Nanobody replacements against a MerR family regulator

The target is a MerR family transcriptional regulator from Gammaproteobacteria, possibly one domain of it.

Target sequence: MPLKNQSRLYTISDLASEFGITPRTIRFYESERLLEPESRESHGTRHYGERARVRLKLILRGKRLGFSLAESKSLIELYNADSDNTEQLQRFLELIAQHRQQLQRQKQDIAVLEQELDAAEQRVRQAMPGSTAN

Starting nanobody (the binder): QVQLQESGGGLVQAGGSLRLSCAASGRNVNDYILGWFRQAPGKEREFVAAVSWSGRSTYNADSVKGRFTISRDNAKNTVSLQMNSLKPEDTAVYYCAAAKFAGDNEDEYLYWGQGTQVTVSS

The site on the target spans helical residues between Arg24 and Glu32 and between Ile59 and Ser72, with loop residues such as Thr22, Phe67 and Ser68. Numbering is sequential along each chain, not by an antibody scheme. All structures and binding changes here are computed, and none is measured in the lab. Each candidate is compared with the parent, the best design so far.

Candidate 1. Introduce Phe101→Tyr and Glu108→Asp in CDR3, and the prediction is essentially no shift in binding. Tyr101 gains hydrogen bonds to target Ser72 and the backbone of Ile59 and Lys63, while Asp108 keeps the salt bridge to Lys63. However, the backbone bond from position 101 to target Tyr29 disappears, and binder Trp53 leaves target Phe28 and Tyr29. Gains and losses may cancel, and the parent stays.

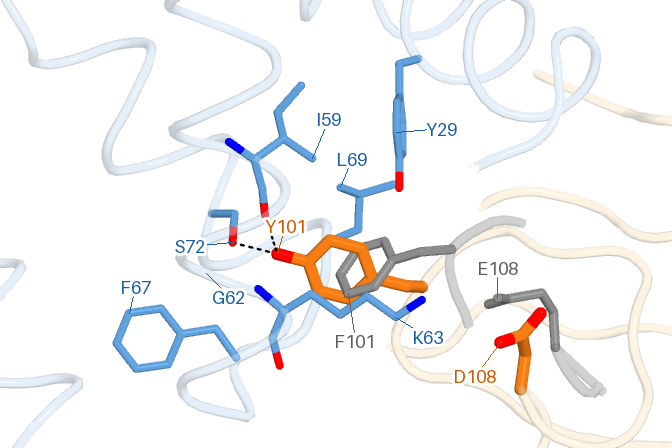
Phe101→Tyr and Glu108→Asp near target Tyr29, Lys63 and Ser72, with old side chains gray, new ones orange and target residues blue. Only one of the repeated predictions is pictured each time, with dashes for its possible hydrogen bonds; the text goes by what most predictions agree on, which may be fewer bonds.

Candidate 2. For Phe101→Gln with Ala102→Gly, the predicted binding outlook is negative. In the parent, Phe101 rests against target Tyr29, Ile59 and Lys63, and Ala102 grazes Thr25. The candidate has no reliable placement, so either the missing ring or a looser loop could be responsible. Both replacements are dropped.

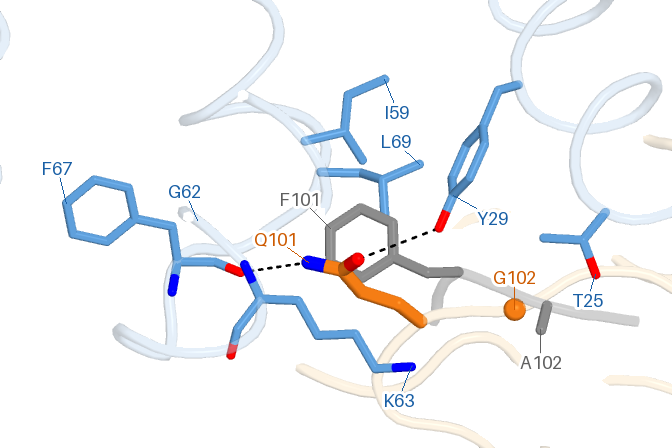
Phe101→Gln and Ala102→Gly near target Thr25, Tyr29, Ile59 and Lys63.

Candidate 3. With Ser54→Ala in CDR2, modelled binding gets worse. Ser54 hydrogen-bonds to target Glu32 through both backbone and side chain. The new arrangement is uncertain, but alanine has no hydroxyl to offer the carboxylate, a plausible reason. Serine stays.

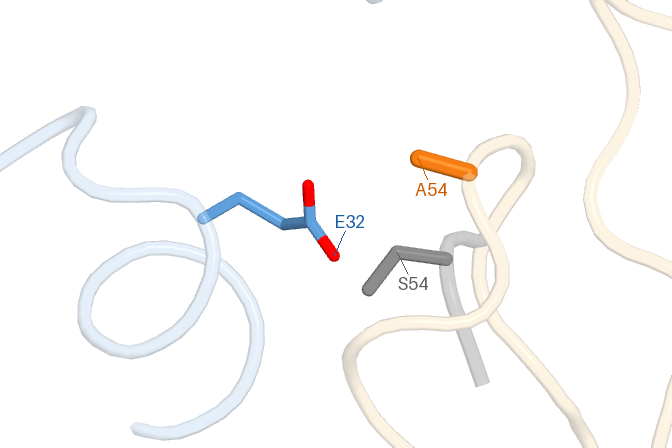
Ser54→Ala beside target Glu32.

Candidate 4. Asp104→Val in CDR3 sends predicted binding sharply downward. Asp104 hydrogen-bonds to target Thr22 and forms a salt bridge with Arg24. Valine's nonpolar side chain can do neither, which probably matters, although no dependable complex emerges to confirm it. The parent is unchanged.

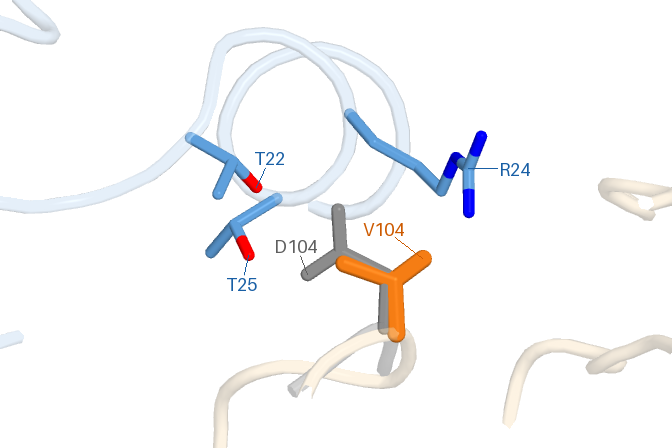
Asp104→Val laid onto the parent's pose, near target Thr22, Arg24 and Thr25.

Candidate 5. Introduce Ser54→Gly and the result is a predicted decline in binding, with the binder's position unresolved. Glycine and alanine both lack the hydroxyl that reaches target Glu32, suggesting that small size alone is not enough. Ser54 is retained.

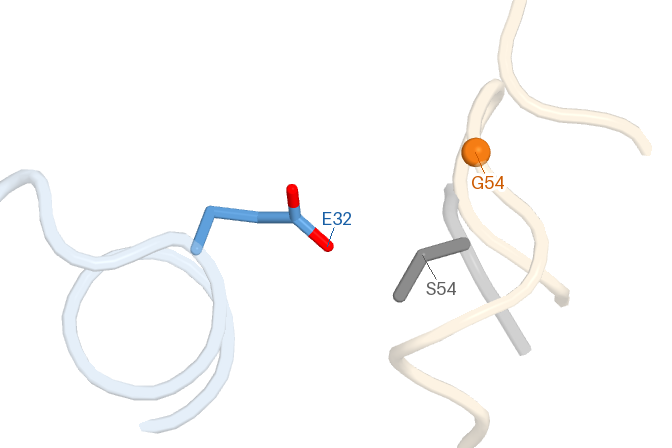
Ser54→Gly beside target Glu32.

Candidate 6. For Ala102→Ser, the computed binding outlook is positive. Where alanine only brushes target Thr25, serine sits against it. Binder Gly103 gains a backbone hydrogen bond to target Arg24, and Asp104 gains a bond to the Thr22 backbone, though it no longer packs against Arg24. The small polar residue may help seat CDR3. This becomes the parent.

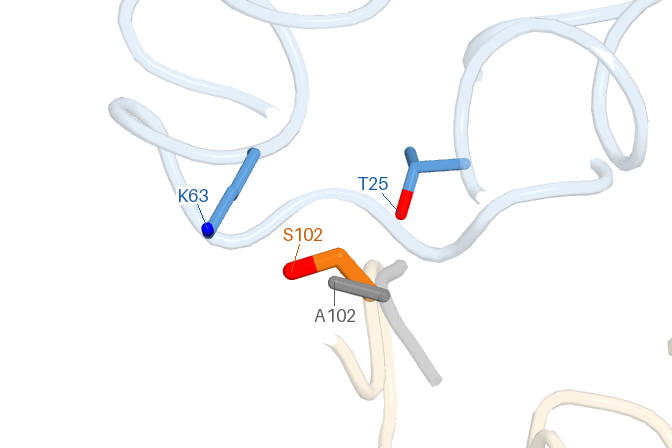
Ala102→Ser with target Thr25 and Lys63.

Candidate 7. When it comes to Asp31→Phe in CDR1, predicted binding gets much worse. Asp31 only skims target Ser68, Leu69 and Ala70, and the candidate cannot be placed with confidence. Such light contacts do not explain the drop, though a bulky ring might crowd this edge. Asp31 stays.

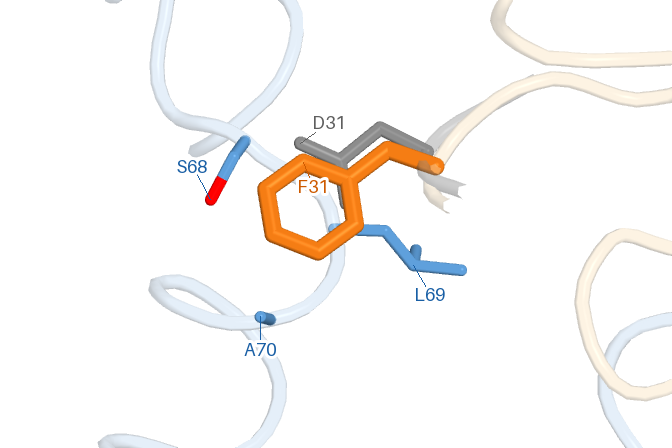
Asp31→Phe laid onto the parent's pose, near target Ser68, Leu69 and Ala70.

Candidate 8. Gly103→Phe in CDR3 moves modelled binding upward. Glycine offers just a backbone hydrogen bond to target Arg24, whereas the new ring lies against Arg24 and Phe28, and binder Asp104 now makes a backbone bond to Arg24. An aromatic face suits both an arginine and another ring, so the added packing is the likely benefit. Phe103 is carried forward.

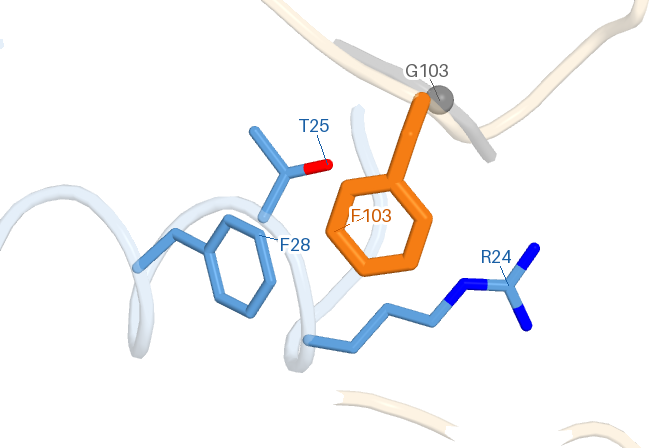
Gly103→Phe with target Arg24, Thr25 and Phe28.

Candidate 9. Introduce Ser52→Asn in CDR2 and a steep decline in binding is predicted. Ser52 fits against target Phe28 and Glu32 and hydrogen-bonds to the latter. Asparagine can also donate hydrogen bonds but may be too large here, an inference made without a trustworthy structure. The parent stands.

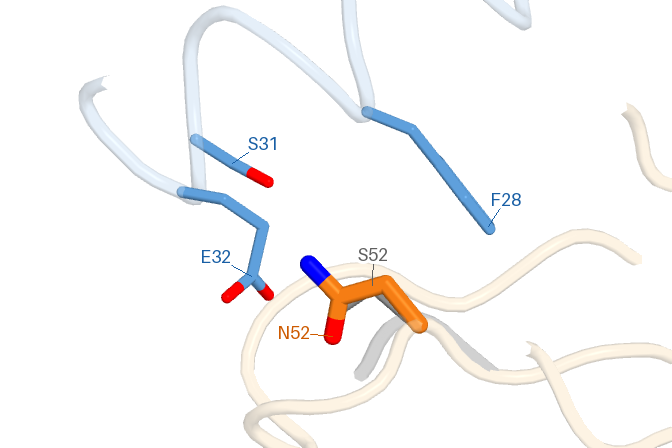
Ser52→Asn laid onto the parent's pose, near target Phe28, Ser31 and Glu32.

Candidate 10. For Ser102→Pro, the predicted binding outlook is strongly negative. Serine lies against target Thr25, and the proline version finds no convincing fit. Proline restricts the backbone and removes its amide hydrogen, which could distort the loop between binder Phe101 and Phe103. Ser102 remains.

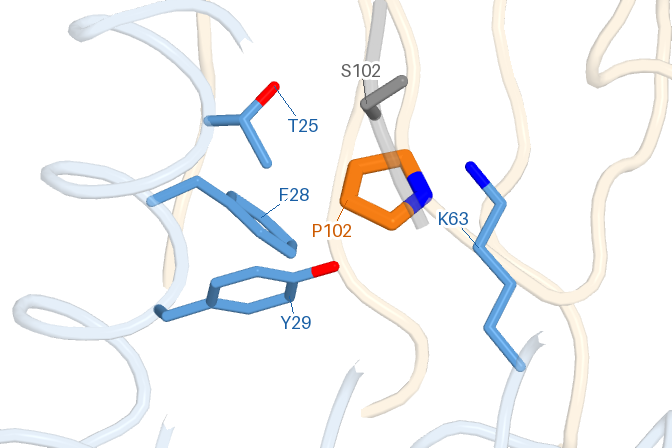
Ser102→Pro near target Thr25, Phe28, Tyr29 and Lys63.

Candidate 11. With Phe101→Ser and Asp104→Asn together, computed binding gets far worse. The first removes a ring from among target Ile59, Lys63, Phe67 and Leu69. The second neutralizes a carboxylate that engages target Thr22, Thr25 and Arg24. The resulting geometry is unclear and the effects cannot be separated. Neither is kept.

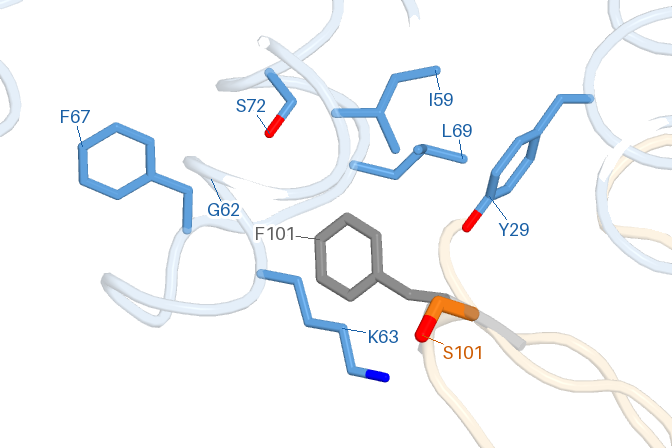
Phe101→Ser laid onto the parent's pose, near target Ile59, Lys63, Phe67 and Leu69.

Candidate 12. Phe101→Tyr and Glu108→Asp, now on the parent carrying Ser102 and Phe103, move predicted binding upward. Tyr101 keeps the backbone bond to target Tyr29, extends its packing to Gly62 and Ser68, and hydrogen-bonds to Ser72 and the backbone of Phe67 and Ser68. Binder Phe103 gains a backbone bond to target Arg24. Meanwhile, Asp108 hardly reaches target Lys63, and Asp104 loses its salt bridge to Arg24. The contrast with candidate 1 suggests that the surrounding loop matters, but neither replacement is tested alone. Both enter the parent.

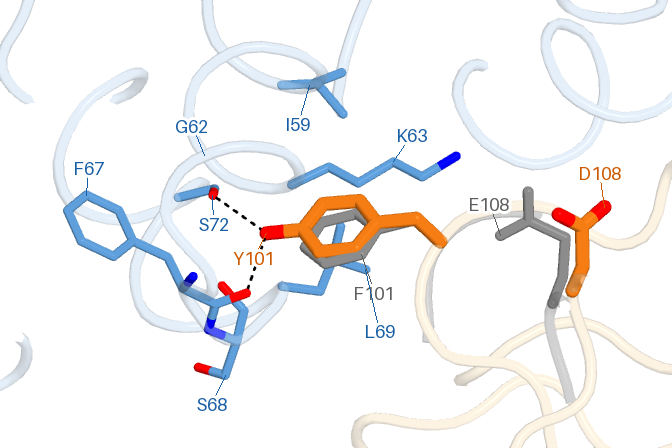
Phe101→Tyr and Glu108→Asp near target Lys63, Phe67, Ser68 and Ser72.

Candidate 13. Introduce Asp104→Glu and modelled binding declines. Glutamate forms a salt bridge with target Arg24 but gives up aspartate's hydrogen bonds to Thr22 and Thr25. Binder Ala50 and Tyr59 also lose target Phe28. Taken with the valine result, this suggests that a short polar side chain reaching the threonines matters more than charge alone. Asp104 stays.

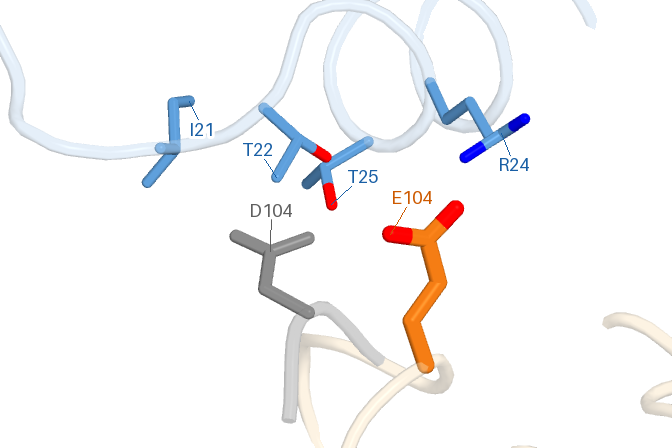
Asp104→Glu with target Ile21, Thr22, Arg24 and Thr25.

Candidate 14. For Tyr59→Asn in CDR2, the expected binding outlook is very poor. Tyrosine covers target Arg24 and Phe28. Asparagine still touches Arg24 and adds a hydrogen bond to it, but it loses Phe28, as does binder Ala50. A polar contact apparently cannot make up for the ring's broad surface. The parent is retained.

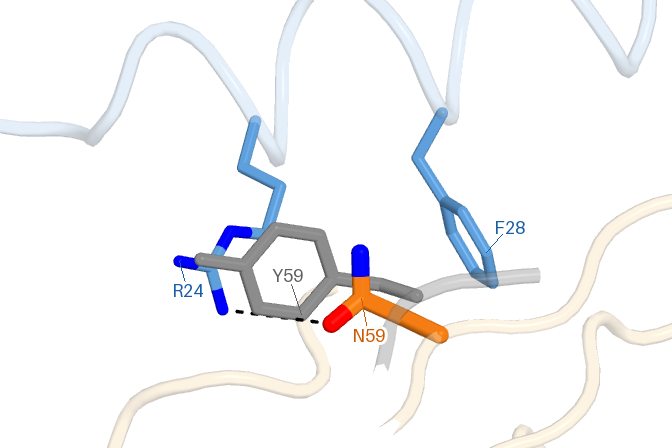
Tyr59→Asn with target Arg24 and Phe28.

Candidate 15. When it comes to Phe103→Met, predicted binding gets much worse. Methionine keeps target Phe28 but loses the packing on Arg24 and Thr25 and the backbone bond to Arg24. Salt bridges from binder Asp104 and Asp108 appear, yet the outcome suggests they do not compensate. As with glycine, the absence of a flat ring seems costly. Phe103 stays.

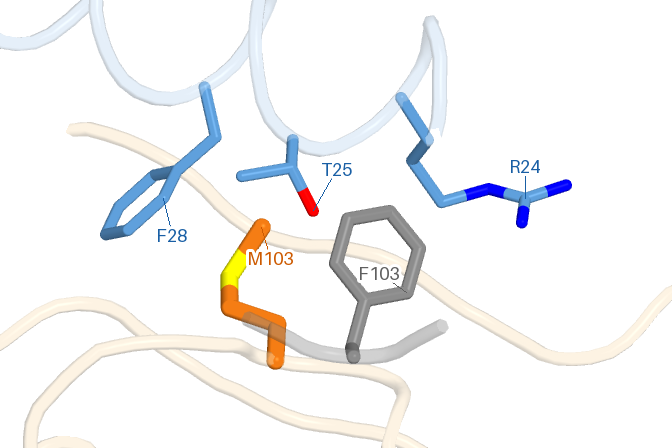
Phe103→Met with target Arg24, Thr25 and Phe28.

Candidate 16. Ser52→Thr sends computed binding steeply downward. Threonine preserves serine's contacts with target Phe28 and Glu32, so the cause may lie next door: binder Ala50 and Ser57 lose Phe28, and Ser54 loses its backbone bond to Glu32. Like asparagine, it may be too bulky for CDR2 to sit closely. Serine is kept.

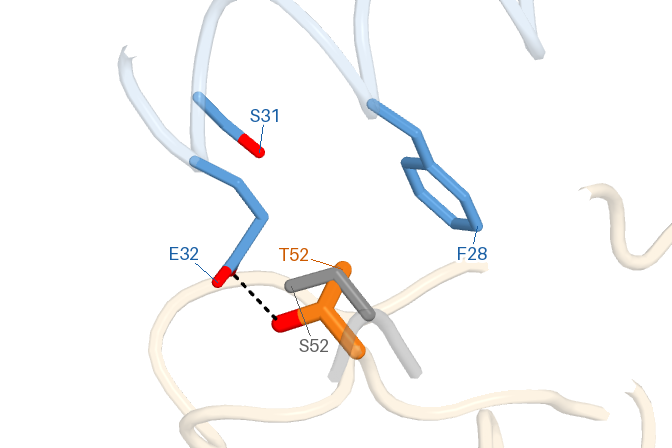
Ser52→Thr with target Phe28, Ser31 and Glu32.

Candidate 17. Introduce Trp53→Phe in CDR2 and the prediction is a large decline in binding. Tryptophan spans target Phe28, Tyr29, Glu32 and Leu69, whereas phenylalanine touches only Leu69 and Ala70. The smaller ring seems unable to bridge the two parts of the site. The parent stays.

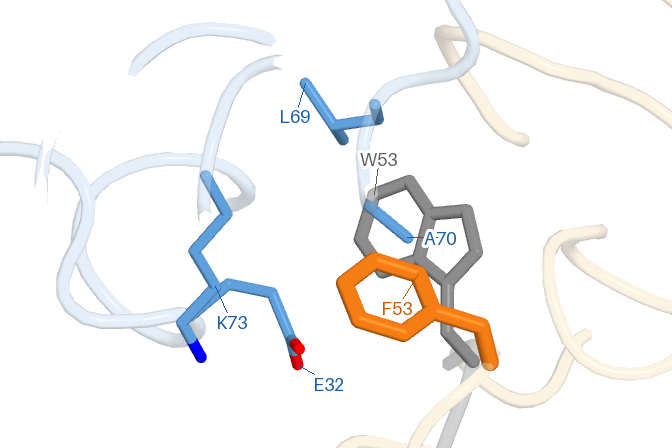
Trp53→Phe with the parent laid onto the new pose, near target Glu32, Leu69, Ala70 and Lys73.

The best design overall is candidate 12, carrying Phe101→Tyr, Ala102→Ser, Gly103→Phe and Glu108→Asp. It is predicted to bind far better than the start, with moderate confidence in its interface.

Final sequence: QVQLQESGGGLVQAGGSLRLSCAASGRNVNDYILGWFRQAPGKEREFVAAVSWSGRSTYNADSVKGRFTISRDNAKNTVSLQMNSLKPEDTAVYYCAAAKYSFDNEDDYLYWGQGTQVTVSS

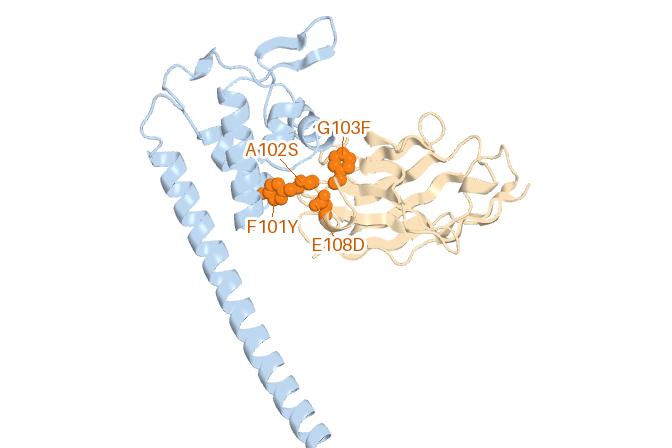
The final complex, with the target pale blue, the binder pale orange and the changed side chains as orange spheres.

For this target, the predictions favor aromatic coverage supported by short polar side chains. Binder Tyr59 and Phe103 cover target Arg24 and Phe28, and Trp53 reaches from Phe28 to Leu69. Position 101 appears to want a ring among target Ile59, Lys63 and Leu69, with tyrosine favored only alongside Ser102, Phe103 and Asp108. Serines at binder positions 52 and 54 supply hydrogen bonds to target Glu32, Ser102 rests on Thr25, and Asp104 bonds to Thr22 and Thr25.

The predictions disfavor shrinking or removing those rings, enlarging Ser52, stripping the hydroxyl from Ser54, and making Asp104 longer or nonpolar. They also argue against proline at binder position 102 and phenylalanine at 31. An added salt bridge appears to be a poor trade for close packing and well-placed hydrogen bonds.